# Designing a minibinder against a bacterial major exported protein

The target is a bacterial protein known as major exported protein.

Target sequence: MAAYIKFDGVNGESRDKDHKDWSDLLTFSQTIHKPGGSATGATRRRGDTIMDDIQCTKELDKASPKTAEAVCNGKVFPKVEIDLTASYTDGGRVTYFRYELMNVSVTGYDVGGSGQAEDVPTETFSLNFEEIKVTYAEADTAGKVKGNVEYGWKVEEGETF

Starting binder, 94 residues: DVTYRLIPENRALAQAIAILDDPDDPDKLVFLVVLLSGEPVDAVLEVREGDRVIEHPVRLEPPPDAPPIPQLYQLEVDAPDPDKVKLTFSPPRR

The two are predicted to dock like this:
């Protein structure tokens, strides 16, 4: 599996045919909170689900100064995309899963590495977003996409106008 | 707060990509799971409540004739209590 991330207006170093100028993404993770507590099972409360920021890890590349600058100046990207790709049995490569994050702030920025190390340093950051859309591509063994399954939701809840 | 995290033991074979809430049942939630091949993958559902961390092993087992390409499944979690969790792995409902 190979993963790619693209910040709107920011070029990385990927040369993948379908992800030229994206950045290679090493990891990402997502956590859901449900409000609750150590109350007994009989008193468990229903609460709003809270979707935490997405945590990402990638190697430093030419996109990194722009993402680091965005933390410092509070820039909001209109869109950030994450694509998950796989090679299918008959040789096709397919983006089988896509995250589209809307109105994204970069938070929780950290860079780790050694000036003595041979490897490219890695950076870890969090993406705070207002809306998310995920798309799964249904494909055959040749990598021909036959349909999509989409999910989307807004992170903020509870306010009525 | 109670947090839920699905951790495949081999991330090269499985990805837990999105987490869905069941709006009709506060004790239930759904993980979207992609198995990258037709092989079963062992995972752990981590449930955290404050300092209490409970791990529930689960085997993400596709149907016997699943193709060896990425396939979407769901893991339903019925968790009235962090240590009383019922897990159901299945193809997604339409």
């Amino acid at each position: 599996m190979a993963a790619y991330i693209k910040f709107d207006g920011v070029n990385g170093e990927s040369r993948d045919k379908d992800h030229k100028d994206w950045s290679d993404l090493l990891t990402f993770s997502q956590t859901i909170h449900k409000p609750g507590g150590s109350a007994t099972g009989a008193t468990r409360r229903r609460g709003d689900t809270i979707m935490d920021d997405i945590q990402c890890t990638k190697e430093l590349d030419k996109a990194s100064p722009k993402t680091a600058e965005a933390v410092c100046n509070g820039k909001v990207f209109p869109k950030v995309e994450i694509d998950l790709t796989a090679s299918y049995t008959d040789g096709g490569r397919v983006t089988y899963f896509r995250y589209e994050l809307m109105n994204v702030s970069v938070t929780g920025y950290d860079v780790g590495g050694s000036g003595q190390a041979e490897d490219v340093p890695t950076e870890t950051f969090s993406l705070n977003f207002e809306e998310i859309k995920v798309t799964y591509a249904e494909a055959d063994t040749a990598g021909k996409v036959k349909g999509n399954v989409e999910y989307g939701w807004k992170v903020e809840e509870g306010e009525t106008f | 707060d109670v947090t839920y995290r699905l951790i495949p033991e081999n991330r090269a074979l499985a990805q837990a990509i999105a987490i869905l809430d069941d709006p009709d049942d506060p004790d239930k939630l759904v993980f979207l799971v992609v198995l990258l091949s037709g092989e079963p993958v062992d995972a752990v559902l981590e449930v955290r409540e404050g300092d209490r961390v409970i791990e529930h092993p689960v085997r993400l087992e596709p149907p016997p004739d699943a193709p060896p390409i990425p396939q979407l499944y769901q893991l339903e979690v019925d968790a009235p209590d962090p240590d009383k969790v019922k897990l159901t792995f299945s193809p997604p409902r339409r």

The site is built largely from target strands, including the stretch from Thr31 to Lys34 and an aromatic surface bearing Tyr88, Tyr96, Tyr136 and Tyr151. All structures and binding outcomes here come from computation, not measurement. Substitutions are always in the binder, and each variant is built on and compared with the incumbent, the best design so far.

## The second strand and surrounding loops

Is Leu20Pro/Gln71Arg favorable for binding? Yes, it is predicted to be, and it becomes the incumbent. The pose shifts, and loop residue 20 trades the target's Tyr151 for Trp153. On the sixth strand, Gln71 only grazes target Tyr136, whereas the longer arginine hydrogen-bonds to the backbone of Ala139. Either substitution could be responsible.

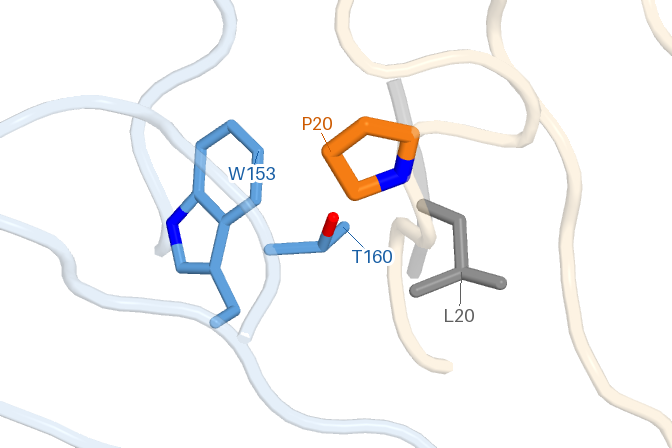
Leu20Pro near Trp153 and Thr160, old binder overlaid on the new pose, with the old side chain gray, the new orange and target residues blue. The close-ups each come from a single predicted structure, whose polar contacts are dashed; some don't hold up in repeat predictions, and the text doesn't count them.

How should Ile19Trp/Pro92Val rank against the incumbent? Above it, by prediction, so both are kept. On the second strand, Ile19 meets only target Tyr151, while tryptophan also covers Met51, Ile132, Val134, Gly152 and Trp153. Its broad ring plausibly suits this hydrophobic patch. Loop residue 92, previously free, now brushes target Val149 and Tyr151.

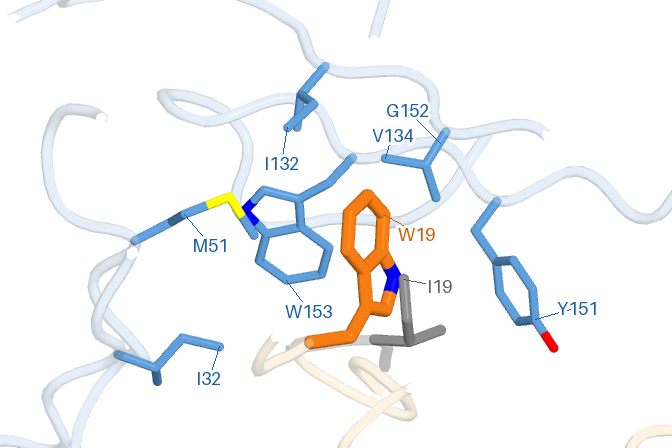
Ile19Trp among target Met51, Ile132, Val134, Tyr151 and Trp153.

Does binding get worse or better with Asp21Asn/Arg94Phe? Worse, the model suggests. Both loop residues start with marginal contacts. Asn21 gains a hydrogen bond to target Thr49, and Phe94 rests against Tyr136 and Val149, but the binder's Ile17 loses target Gln30. New contacts alone do not ensure improvement.

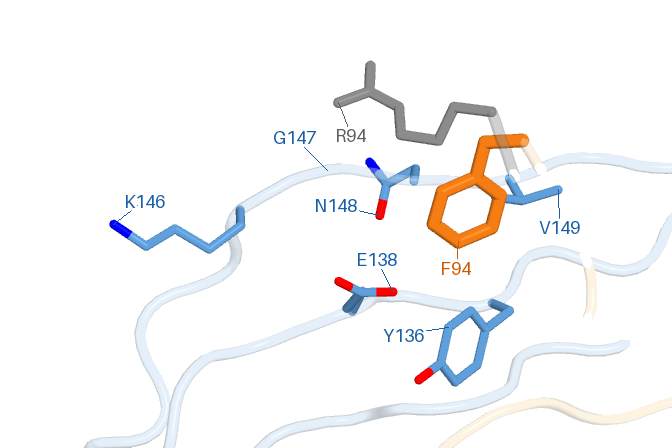
Arg94Phe near target Tyr136, Glu138 and Val149.

Would Trp19Ile/Pro20Glu/Val92Pro outcompete the incumbent? No, it is expected to lose. In a shifted pose, residue 19 leaves the hydrophobic patch for target Ile32, His33 and Lys34. Glu20 hydrogen-bonds to target Tyr151 but gives up proline's contacts with Ile32, Thr49, Met51 and Trp153, and residue 92 disengages. Lost nonpolar packing is a likely cost.

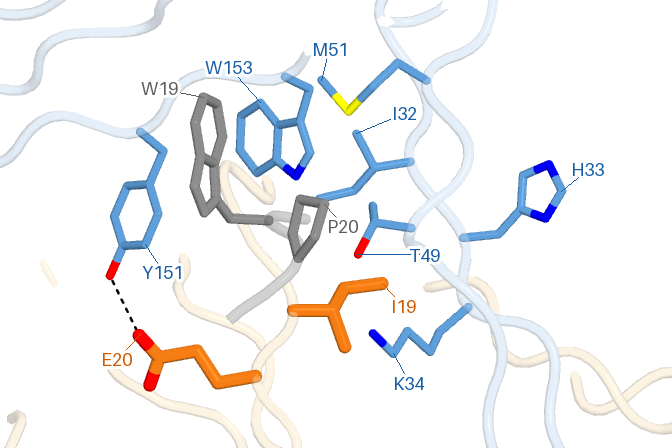
Trp19Ile/Pro20Glu with target Ile32, Lys34, Met51, Tyr151 and Trp153.

Is Lys28Glu/Leu36Tyr/Asp81Trp a favorable change? No, it is predicted to be highly unfavorable. Among these loop positions, 28 still skims target Lys34, and 81 loses its faint contact with Arg44. Residue 36 moves from target Tyr96 to Ala86, perhaps because tyrosine is too bulky for leucine's place.

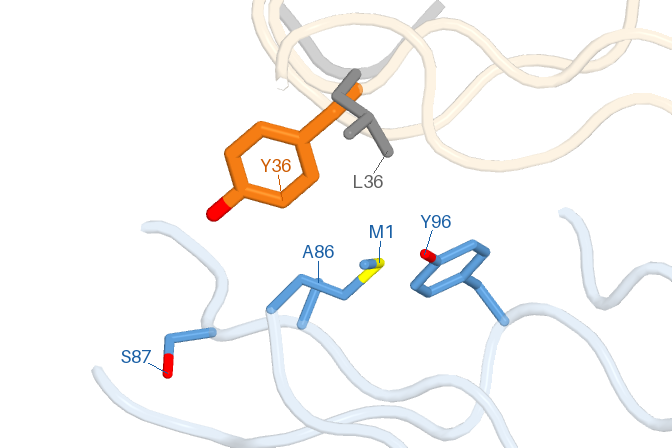
Leu36Tyr near target Ala86 and Tyr96.

Where does Pro26Leu/Leu72Asn/Asp81Leu rank? Far below the incumbent in the prediction, with no reliable placement. In the incumbent, Pro26 in a loop makes a backbone hydrogen bond to target Lys34, Leu72 on the sixth strand lies against Tyr136 and Val149, and Asp81 grazes Arg44. Loosening the loop or making 72 polar could each hurt.

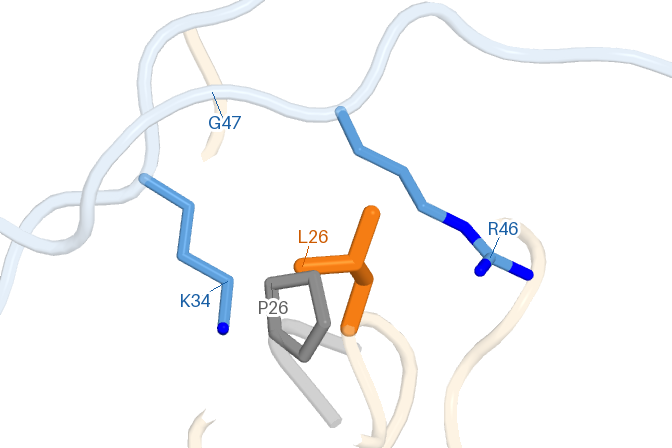
Pro26Leu overlaid on the incumbent's pose, near target Lys34 and Arg46.

Is binding better or worse with Trp19Leu/Arg71Gln? Most likely worse, as modeled. Leucine retains only target Tyr151 and Trp153 from tryptophan's patch, and glutamine loses the bond to Ala139. Both shorter side chains reach less, so the cause cannot be separated.

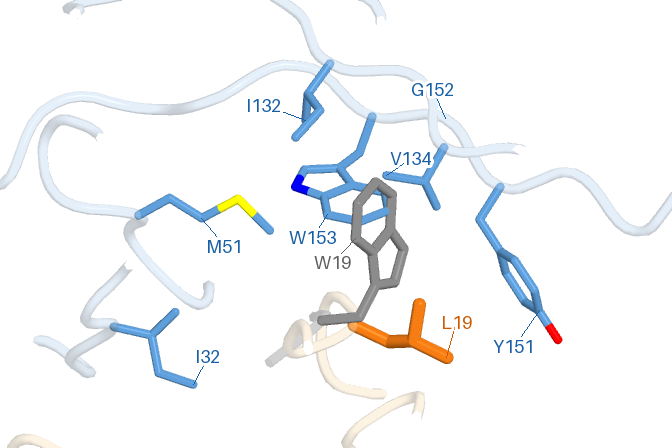
Trp19Leu beside target Met51, Ile132, Tyr151 and Trp153.

## The first strand and the contacts around target Tyr136

Could Val2Pro/Thr3Phe outcompete the incumbent? No, it is predicted to lose badly, and its pose is uncertain. In the incumbent's first strand, Val2 pairs backbone to backbone with target Lys34, and Thr3 touches His33. Proline lacks an amide hydrogen and may disrupt that pairing.

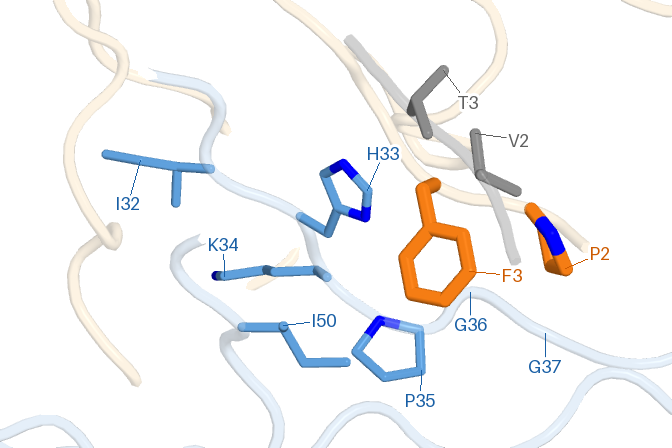
Val2Pro/Thr3Phe with target Ile32, His33 and Lys34.

Does Pro20Val/Arg71His/Leu72Met favor binding? No, the computed effect is strongly unfavorable. Val20 exchanges proline's patch around target Met51 and Trp153 for Tyr151, and His71 loses the Ala139 bond. Met72 keeps target Tyr136 and adds a backbone hydrogen bond there, but loses Val149. Proline's rigidity and arginine's reach may both be missed.

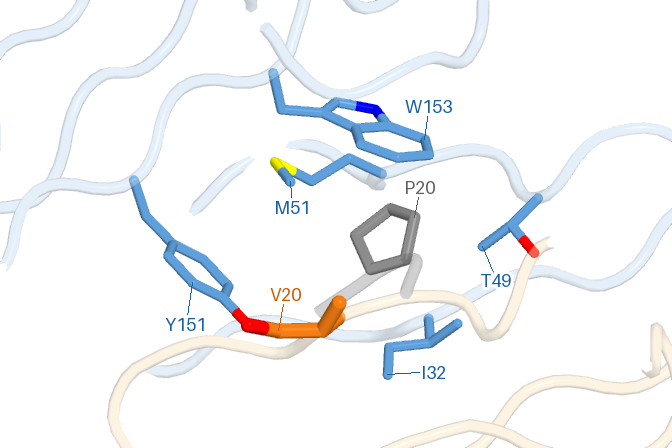
Pro20Val near target Thr49, Met51, Tyr151 and Trp153.

How does Glu49Gly/Pro63Asp/Arg94His rank? Above the incumbent in the model, and all three are carried forward. Neither 49, on the fourth strand, nor loop residue 63 steadily contacts the target before or after. At the binder's end, Arg94 merely brushes target Asn148 and Val149, whereas His94 nestles against Glu138, Lys146, Gly147 and Asn148, with a backbone hydrogen bond to Glu138. A compact polar ring seems to fit, though its contribution is not isolated.

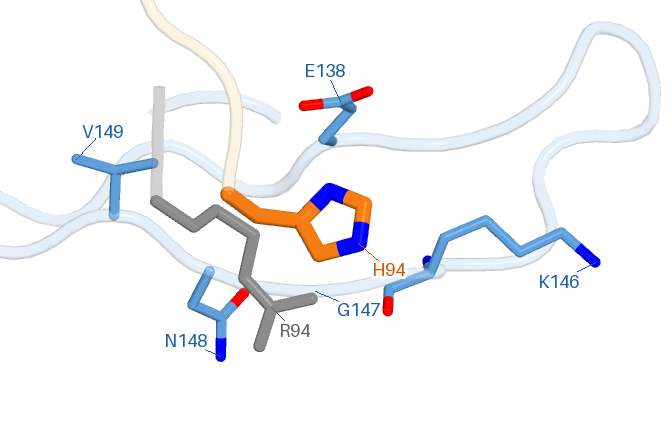
Arg94His with target Glu138, Lys146, Gly147 and Asn148.

Does Arg5Asn/Ile69Lys make binding worse or better? Much worse, according to the prediction. First-strand residue 5 keeps its contact with target Thr31. In a loop, Ile69 sits against target Tyr88, Thr89, Asp140 and Thr141, but lysine only skims Tyr88, and the binder's Arg71 and His94 lose their hydrogen bonds. A flexible, charged chain probably fills this niche poorly.

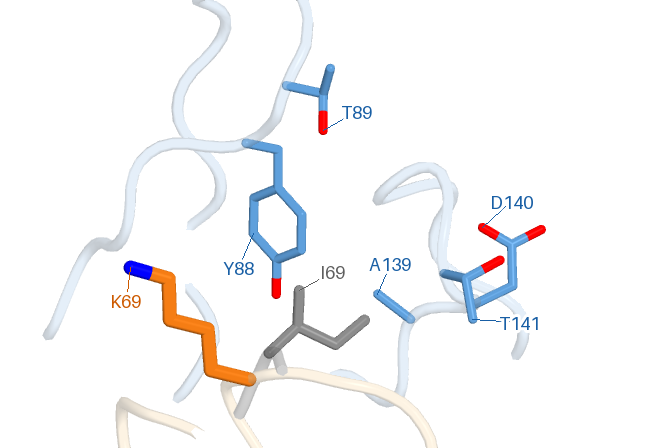
Ile69Lys near target Tyr88, Thr89, Asp140 and Thr141.

## The first two strands and the loop that follows

Would Thr3His/Ala18Thr/Trp19Val outcompete the incumbent? Plausibly not: they are predicted to be evenly matched, and the incumbent stays. Residue 3 still meets target His33, but the pose shifts. Second-strand residue 18 leaves target Gln30 and Ile32 for Trp153, and Val19 loses tryptophan's whole patch. The binder's Leu13 gains target Phe28, Leu84 and Phe97, which may compensate.

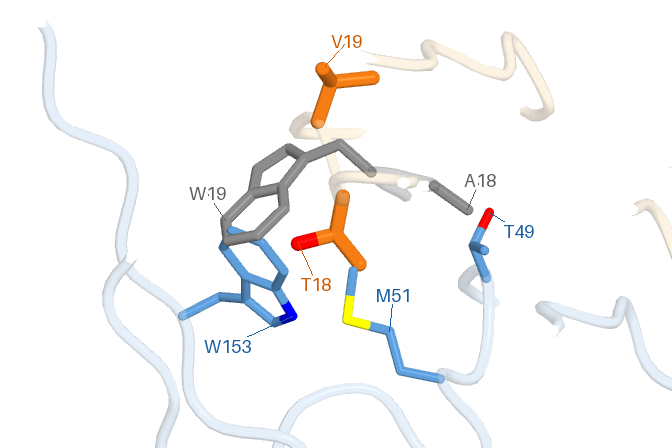
Ala18Thr/Trp19Val near target Thr49, Met51 and Trp153, old binder overlaid on the new pose.

Is Tyr4Trp/Arg93Val favorable? No, the model finds it very unfavorable. First-strand residue 4 gains backbone pairing with target Ile32 but stops resting on Lys34. Loop residue 93 grazes target Glu138 and Val149 either way. The binder's Ile69 loses target Tyr88 and Thr89, so the larger ring may unsettle distant packing.

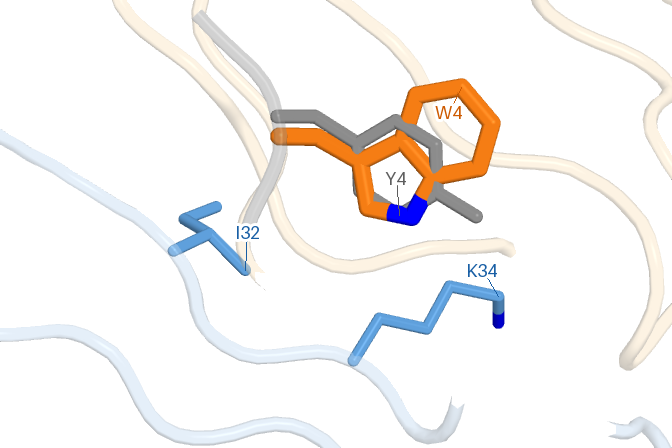
Tyr4Trp beside target Ile32 and Lys34.

How should Thr3Asn/Asp27Trp be ranked? Far below the incumbent, by computation, without a dependable pose. The incumbent's Thr3 contacts target His33, and loop residue Asp27 lies loosely near Lys34 and Arg45. Asparagine suits strands less well, and tryptophan removes a negative charge beside basic residues; either might matter.

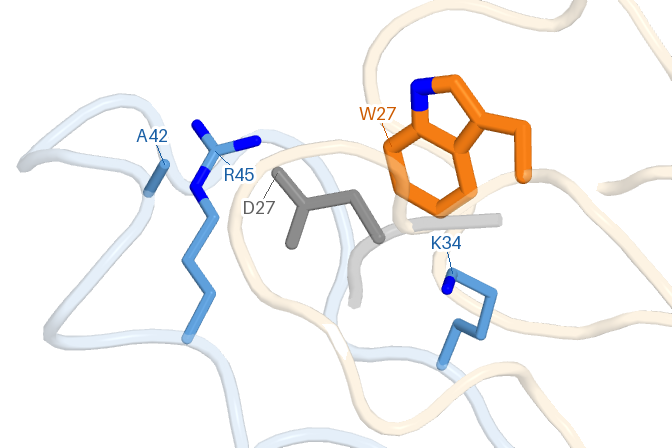
Asp27Trp overlaid on the incumbent's pose, near target Lys34 and Arg45.

Is binding worse or better with Gln15Met/Pro20Lys? Far worse, the prediction says, and the binder cannot be placed with confidence. The incumbent's Gln15, on the second strand, meets target Leu84, while Pro20 meets Thr49, Met51 and Trp153. Lysine may be ill suited to that largely nonpolar patch, though methionine could also contribute.

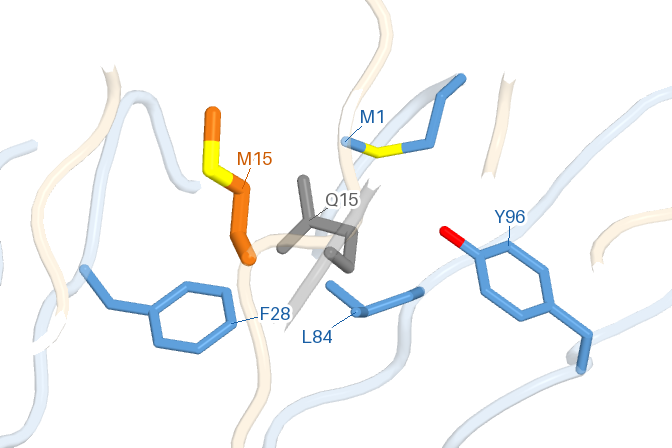
Gln15Met overlaid on the incumbent's pose, near target Phe28, Leu84 and Tyr96.

Would Tyr4Arg/Asp27Tyr outcompete the incumbent? No, it is expected to fall far behind, with no trustworthy pose. Tyr4's ring lies along target Lys34, with Asp27 nearby. Adding a positive charge and removing a negative one could repel that lysine.

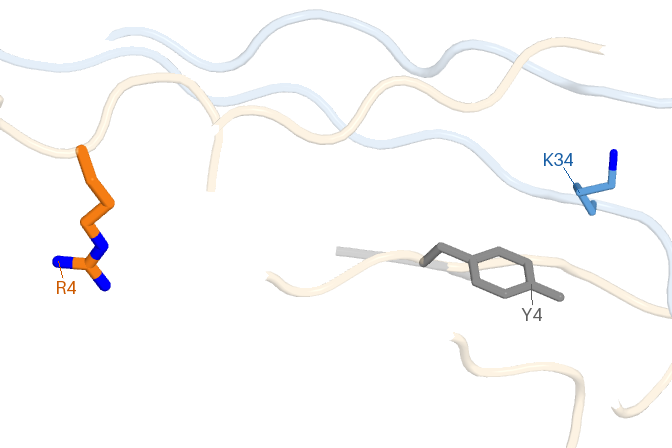
Tyr4Arg overlaid on the incumbent's pose, beside target Lys34.

## What the target wants

The best design carries Ile19Trp/Leu20Pro/Glu49Gly/Pro63Asp/Gln71Arg/Pro92Val/Arg94His. It is predicted to bind far better than the start, with a confidently modeled interface.

Final sequence: DVTYRLIPENRALAQAIAWPDDPDDPDKLVFLVVLLSGEPVDAVLEVRGGDRVIEHPVRLEPDPDAPPIPRLYQLEVDAPDPDKVKLTFSPVRH

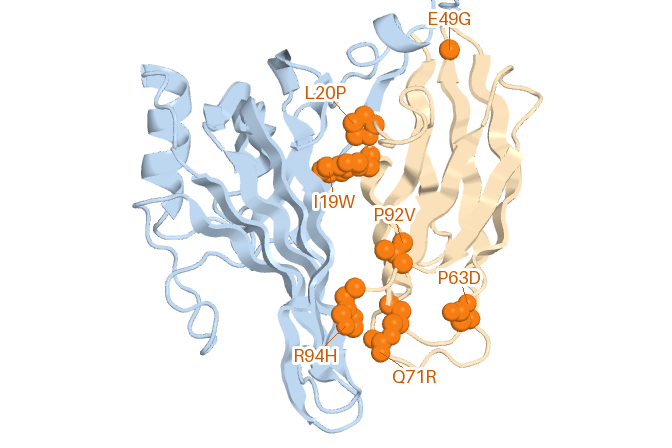
The final complex, target pale blue and binder pale orange, with side chains that differ from the start as orange spheres.

The predictions favor nonpolar coverage of the target's aromatic surface: binder Trp19 and Pro20 around target Met51 and Trp153, Leu36 on Tyr96, Ile69 on Tyr88, and Leu72 on Tyr136 and Val149. Trp19 is not indispensable, since one shifted pose does about as well without it. They also favor a first strand that pairs with target Lys34 through Val2, with Tyr4 alongside, a long hydrogen-bond donor at 71 reaching target Ala139, and a compact polar ring at 94 by target Glu138.

Because substitutions come in groups, the warnings are inferences. The predictions argue against proline at binder position 2, charge at 20 or 69, a polar residue at 72, aromatic rings at 27 or 36, and tryptophan or arginine in place of Tyr4.